# Mutating a minibinder against a probable dihydroxyacetone kinase regulator

The target was a probable dihydroxyacetone kinase regulator from Eubacteriales, possibly a single domain of that protein.

Target sequence: MDQKRELTKYLLLQSFKELMLKYPFKKITIQMIADGAGVIRSTFYNYFKDKYELLEYCVEDEIMSSAYELLDIDMELEAIKMIFVRLEKDKAFIKKAFEITGQNSFRGILSKAIGTMFYKMIKKHGLNISSDVSFLTEENIVAYYSLGLVSAIELWLLEHDKVCASEMFETYIYLMSNSVLDLMDYGINI

Starting binder sequence: MPRLTRAQFRRVLARLRRLFREGGDGTRRAFRFMSDLVDEYGQPLLRRLVRALRNGTDDDDDDD

All the structures and changes in binding described here came from computation, not from measurement.

## 1. Arginine in place of Glu22

With arginine in place of Glu22, the binder was predicted to track the starting design closely. Position 22 lay in the binder's first helix, and neither the original glutamate nor the arginine made a lasting contact with the target. Reversing a charge can matter a great deal beside a charged partner, but this side chain apparently had none across the interface. The starting sequence remained the working design.

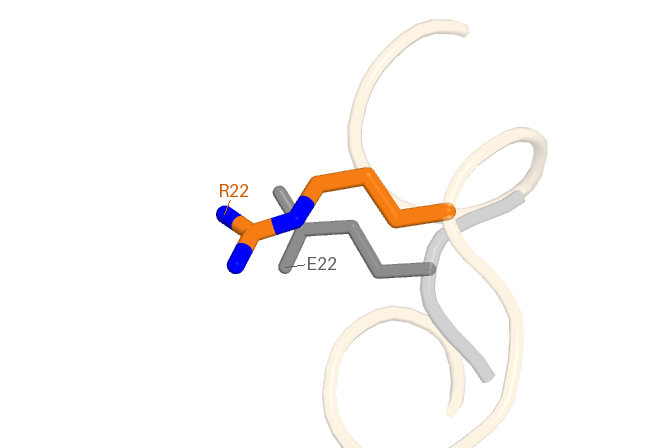
Arginine in place of Glu22, with the old side chain in gray and the new one in orange; target residues, blue in these close-ups, are too distant to be drawn here. In every panel, a dashed line is a polar contact in that particular model; only those that persist from model to model count as bonds in the text.

## 2. Tyrosine in place of Leu37

For tyrosine in place of Leu37, the computed verdict was a severely impaired binder. The leucine, in the second helix, had only grazed the target's Leu70 and Met82. With tyrosine there, the model could not place the binder reliably, so there were no new contacts to examine.

Light contact need not mean spare room. A rigid ring tipped with a hydroxyl may have been too bulky or too polar for the space beside those two hydrophobic residues, or it may have disturbed the binder's own core. Leu37 stayed.

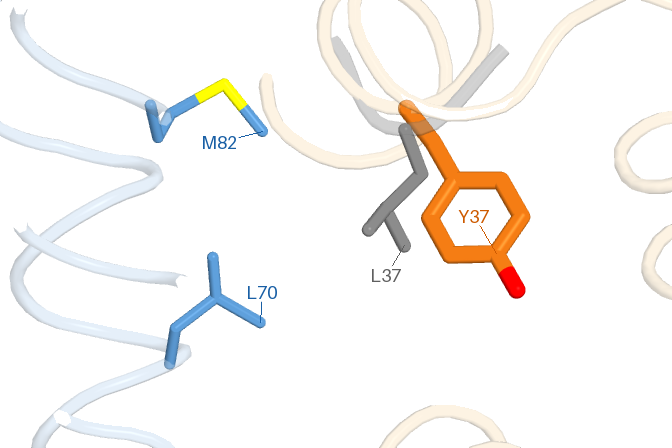
Tyrosine in place of Leu37, shown with the target's Leu70 and Met82.

## 3. Proline in place of Arg15

When proline was tried in place of Arg15, modelled binding held roughly steady. From the first helix, the arginine had formed salt bridges with the target's Glu69 and Asp72 while resting against Ile73. Proline kept only the Ile73 contact.

Other binder residues shifted too. Arg18 picked up a salt bridge to Glu69, Val12 met Ile73, and Asp25 settled against Glu6. Three further salt bridges disappeared, those from the binder's Arg28, Asp39 and Glu40 to the target's Glu6, Arg86 and Lys81, respectively. Proline usually strains a helix, so the even result was surprising. Arg18 may have covered for the missing arginine, but the contacts did not fully explain it. The mutation was not carried forward.

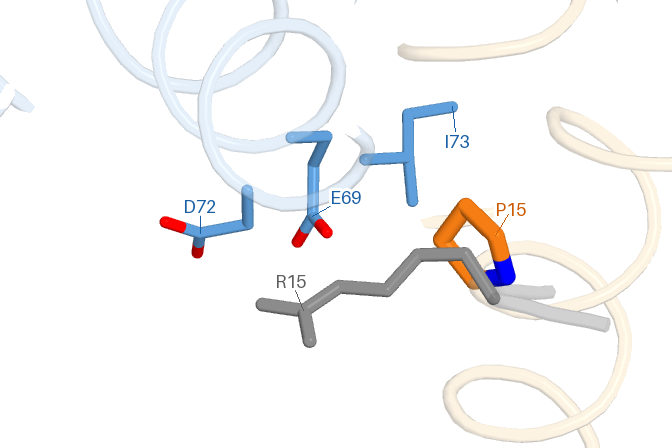
Proline in place of Arg15, beside the target's Glu69, Asp72 and Ile73.

## 4. Leucine in place of Phe33

According to the model, leucine in place of Phe33 likely diminished binding. The phenylalanine projected from the second helix and lay against the target's Ser66, Glu69 and Leu70. Leucine reached the same three residues, so the identity of the partners could not account for the drop. The difference was plausibly in how well they were covered, since a broad, flat ring can bury more surface than a smaller branched side chain. The working design kept Phe33.

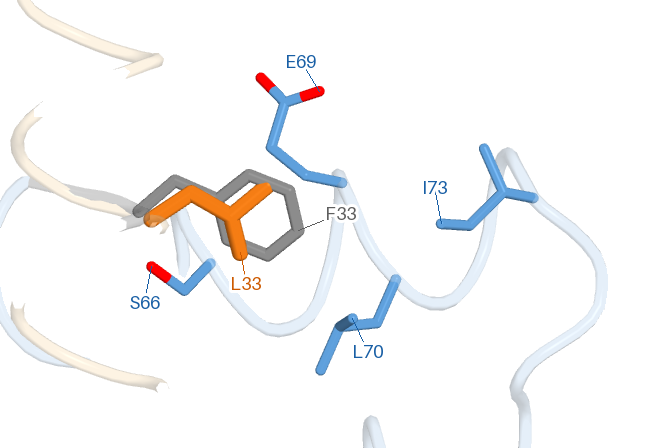
Leucine in place of Phe33, with the target's Ser66, Glu69, Leu70 and Ile73.

## 5. Tyrosine in place of Arg11

Tyrosine in place of Arg11 seemed to hurt binding in the prediction. This first-helix arginine had done two jobs at the target's Ile73, leaning against the residue and donating a hydrogen bond to its backbone. The tyrosine variant yielded no dependable binding arrangement.

Arginine has a long, flexible stem ending in several hydrogen-bond donors, which suits it to reaching a backbone carbonyl. A stiff aromatic side chain probably could not reproduce that geometry. Arg11 was retained.

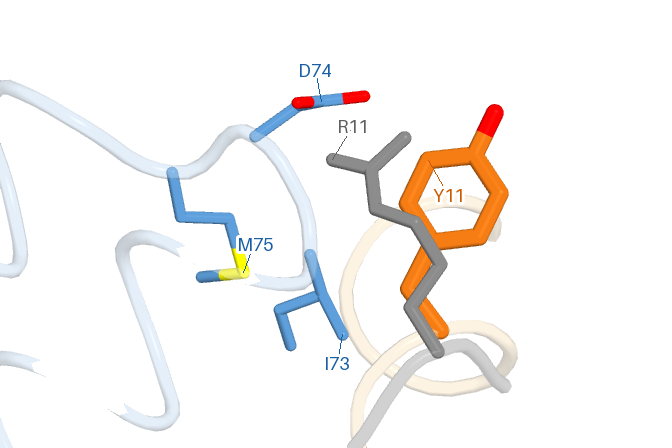
Tyrosine in place of Arg11, near the target's Ile73, Asp74 and Met75.

## 6. Glutamate in place of Arg32

Once glutamate stood in place of Arg32, predicted affinity was far lower. The arginine, on the second helix, had made salt bridges to both Asp61 and Glu62 of the target, although it also sat near the target's positively charged Arg86. After the mutation, the model no longer settled on a convincing complex.

Glutamate would have faced two acidic residues with a negative charge of its own, turning attraction into repulsion. Any relief from removing a positive charge near Arg86 was apparently too small to compensate. The mutation was dropped.

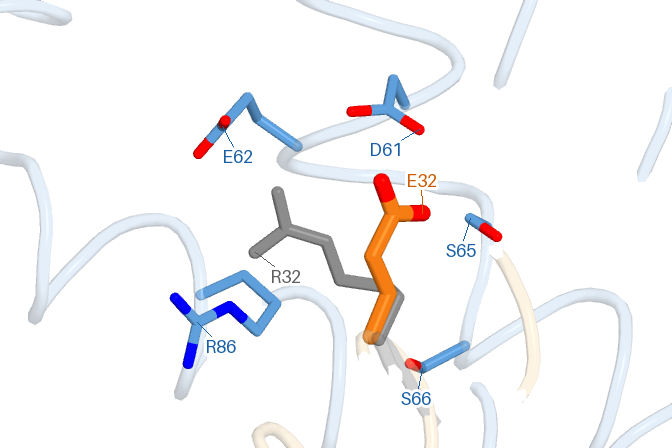
Glutamate in place of Arg32, overlaid on the earlier design's pose with the target's Asp61, Glu62, Ser65, Ser66 and Arg86.

## 7. Tyrosine in place of Asp36

A binder carrying tyrosine in place of Asp36 was expected to perform about as well as the working design. The aspartate, in the second helix, had hydrogen-bonded to the target's Ser66, formed a salt bridge with Arg86, and touched both of them as well as Met82. Tyrosine lost the two polar bonds but stayed in contact with all three residues and added Glu62.

Nearby, the binder's Arg32 exchanged its Glu62 salt bridge for a hydrogen bond to Ser65 and was no longer close to Arg86. The binder's Val12 also met the target's Ile73. Extra buried surface may have roughly paid for the lost polar bonds. With no clear gain, Asp36 remained.

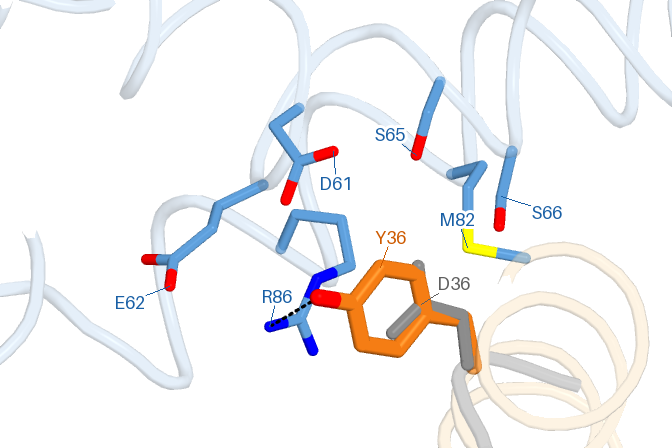
Tyrosine in place of Asp36, among the target's Asp61, Glu62, Ser65, Ser66, Met82 and Arg86.

## 8. Glutamate in place of Arg29

The design with glutamate in place of Arg29 was judged, computationally, to be a much poorer binder. Arg29 had reached from the second helix to form a salt bridge with the target's Glu69, and the variant could not be positioned on the target with any certainty.

Design 3 had lost a different salt bridge to Glu69 at no evident cost, but it had introduced a neutral residue, and another arginine had stepped in. Here the mutation both removed an attraction and put a negative charge beside an acidic residue, which probably explained the size of the loss. Arg29 stayed.

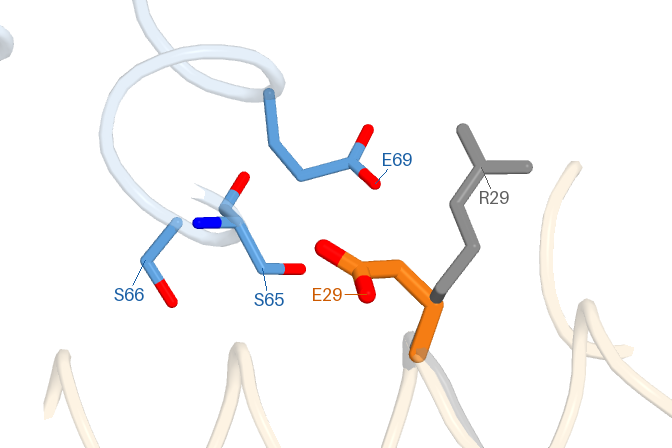
Glutamate in place of Arg29, superimposed on the earlier design's pose with the target's Ser65, Ser66 and Glu69.

## 9. Threonine in place of Glu40

Trying threonine in place of Glu40 raised binding, per the model. The glutamate, far along the second helix, had rested on the target's Lys81 and formed a salt bridge with it. Threonine gave up that pairing and made contact with the target's Val85.

An exposed salt bridge often contributes little, because both partners are already well served by water. A short side chain bearing a methyl group may have been the better match for the hydrophobic valine. This variant became the working design.

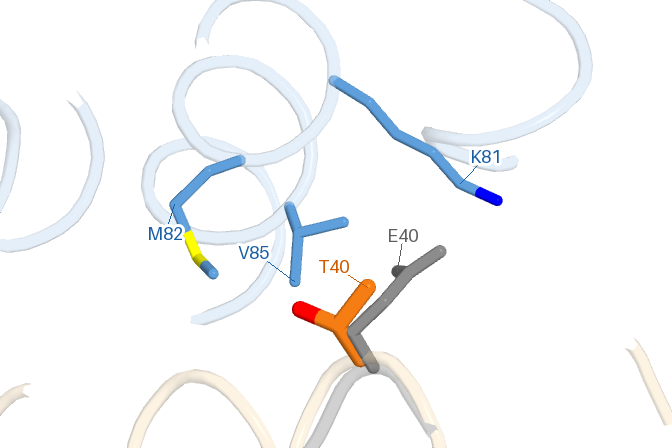
Threonine in place of Glu40, facing the target's Lys81, Met82 and Val85.

## 10. Aspartate in place of Pro2

The model indicated that aspartate in place of Pro2 likely enhanced binding. The proline, in the loop at the binder's N-terminus, had made no persistent contact with the target. Aspartate formed a salt bridge with the target's Lys81, the residue that had lost its acidic partner in design 9.

The gain plausibly came from restoring that pairing from a new direction while position 40 remained uncharged. Removing proline may also have freed the loop to approach the target. Asp2 joined Thr40 in the working design.

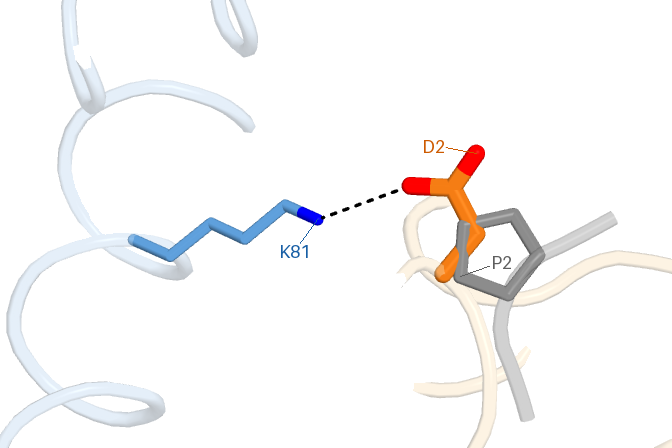
Aspartate in place of Pro2, next to the target's Lys81.

## 11. Leucine in place of Gln8

In the calculation, leucine in place of Gln8 appeared to weaken binding. The glutamine, early in the first helix, had lain against the target's Met75 and hydrogen-bonded to Glu78. Leucine preserved the Met75 contact but had no polar group to offer Glu78. A contact between the binder's Leu19 and the target's Glu69 also appeared.

A hydrophobic residue might seem a natural neighbor for methionine, but the result suggested that this position needed to serve the acidic neighbor as well. Gln8 was kept.

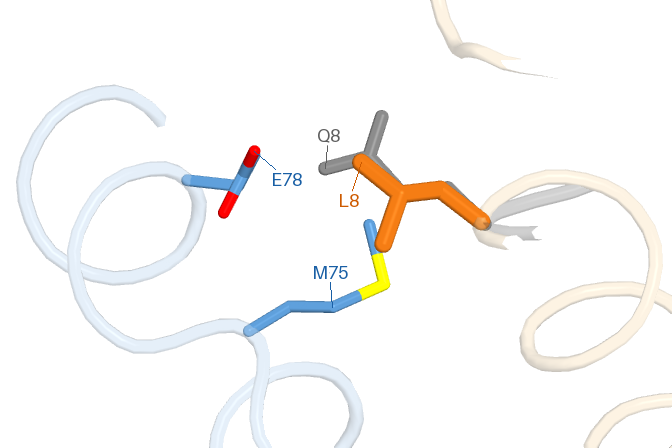
Leucine in place of Gln8, alongside the target's Met75 and Glu78.

## 12. Phenylalanine in place of Tyr41

Once phenylalanine was in place of Tyr41, computed affinity was essentially unchanged. The tyrosine, in the second helix, had only brushed the target's Glu78, and the ring made fuller contact without its hydroxyl. The binder's Thr40 also gained a contact with the target's Met82.

Against that, the binder's Asp36 lost both its packing and its salt bridge with Arg86, and Arg28 no longer lay against the target's Glu6. These shifts may have cancelled out, and the hydroxyl did not appear essential. The working design kept Tyr41.

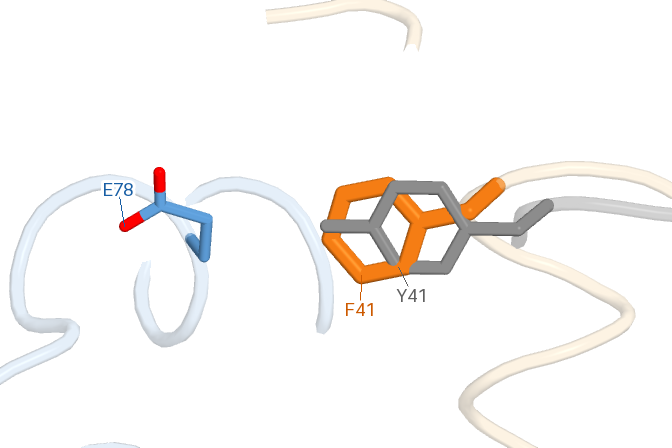
Phenylalanine in place of Tyr41, with the target's Glu78.

## 13. Valine in place of Phe33

With valine in place of Phe33, the binder was predicted to underperform the working design. Valine still touched the target's Ser66 and Glu69 but fell short of Leu70, the hydrophobic member of the trio that the ring had covered. The binder's Asp36 and Asp39 also lost, respectively, packing and a salt bridge with the target's Arg86, while Leu19 gained a contact with Glu69.

Leucine had reached Leu70 and had still done worse than phenylalanine, so that missing contact was unlikely to be the whole explanation. Together, the two variants suggested that this site favored a large, flat side chain. Phe33 stayed.

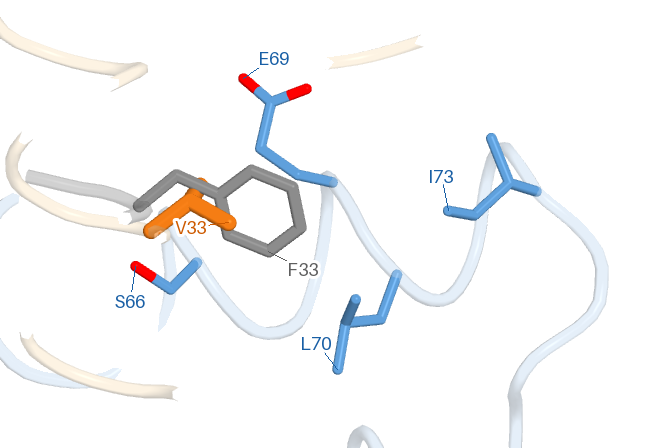
Valine in place of Phe33, shown against the target's Ser66, Glu69, Leu70 and Ile73.

## 14. Valine in place of Thr40

For valine in place of Thr40, the model's verdict was an improved binder. In the working design, the threonine by now touched both Lys81 and Val85 of the target. Valine held those contacts and added Met82.

The two amino acids have nearly the same shape, with a methyl group in valine where threonine has a hydroxyl. That made this a clean comparison, and it pointed to a preference for a nonpolar partner at the surface formed by Met82, Val85 and probably the hydrocarbon stem of Lys81. Val40 was carried forward along with Asp2.

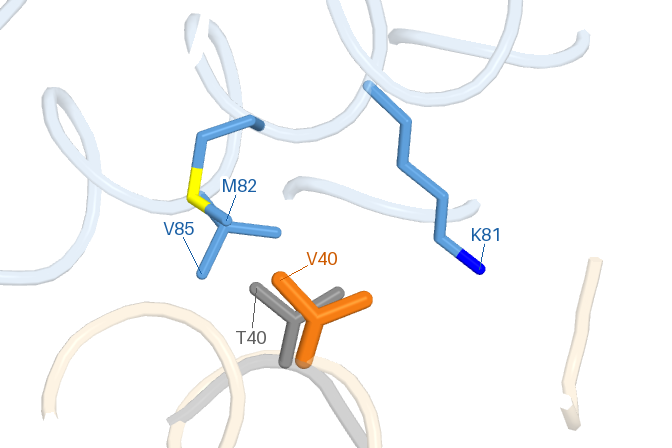
Valine in place of Thr40, beside the target's Lys81, Met82 and Val85.

## 15. Arginine in place of Glu22

Arginine was tried in place of Glu22 again, now alongside Asp2 and Val40, and predicted binding stayed about level. As before, neither side chain at this first-helix position engaged the target consistently. The mutations adopted since design 1 had evidently not brought it into play, and Glu22 remained.

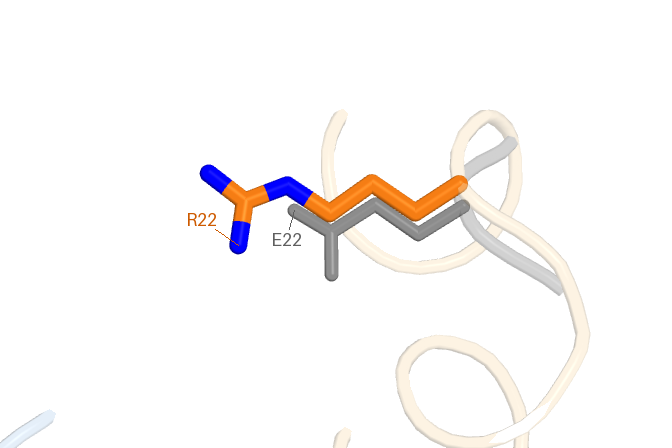
Arginine in place of Glu22, with no target residue near enough to appear.

## 16. Arginine in place of Val40

By the model's account, arginine in place of Val40 likely diminished binding by a wide margin. Valine had fitted against the target's Lys81, Met82 and Val85. Arginine kept the first two, lost Val85 and extended to Glu78, touching it and hydrogen-bonding to its backbone. It also brought a positive charge close to Lys81.

At the same time, the binder's Met1 lost its contacts with the target's Leu77, Glu78 and Phe169. Charge repulsion and displacement of the N-terminus probably outweighed the new hydrogen bond. That fitted the other results at position 40, where compact, uncharged residues had fared better than long, charged ones. Val40 was retained.

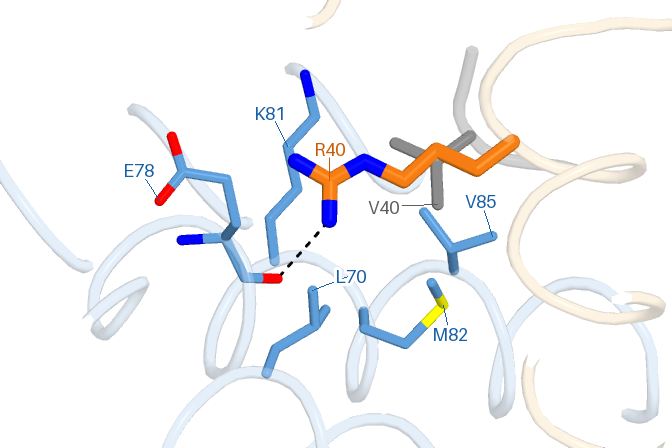
Arginine in place of Val40, with the target's Leu70, Glu78, Lys81, Met82 and Val85.

## The final design

The best binder overall was design 14, which was predicted to bind far better than the starting sequence and had a confidently modelled interface. It differed from the start by just two mutations, aspartate in place of Pro2 and valine in place of Glu40.

Final binder sequence: MDRLTRAQFRRVLARLRRLFREGGDGTRRAFRFMSDLVDVYGQPLLRRLVRALRNGTDDDDDDD

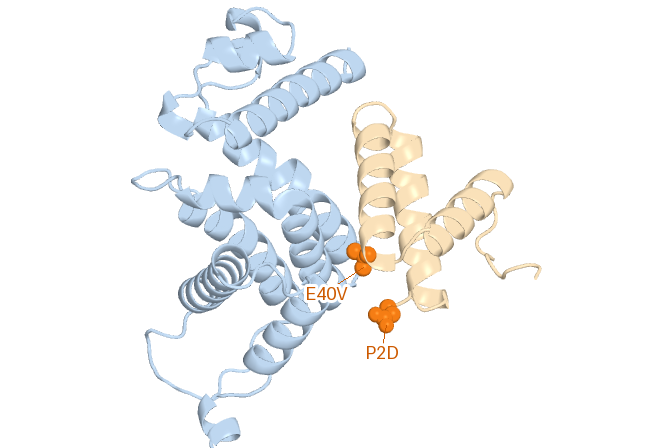
The whole final complex, with the target in pale blue, the binder in pale orange and the side chains that differ from the start as orange spheres.

## What this target wanted from a binder

The predictions favored positive charge opposite the target's acidic residues, with the binder's Arg32 facing Asp61 and Glu62 and its Arg29 facing Glu69. Along the same helix, they favored the aromatic Phe33 over the target's Ser66, Glu69 and Leu70, leucine at position 37 beside Met82, and a compact hydrophobic residue at position 40 against Lys81, Met82 and Val85. The charge on Lys81 was best met by an aspartate at binder position 2. Next to that aspartate, Met1 covered the target's Leu77 and Phe169, although it was never mutated directly.

On the first helix, the model preferred side chains that combined packing with a well-placed hydrogen bond: Gln8 to the target's Glu78, and Arg11 to the backbone of Ile73. Binder positions 15, 22, 36 and 41 tolerated the substitutions tried, even where salt bridges were lost.

The predictions argued against acidic residues at binder positions 29 and 32, smaller side chains at 33, tyrosine at 11 or 37, leucine at 8, and a long, charged residue at 40, especially a positive one.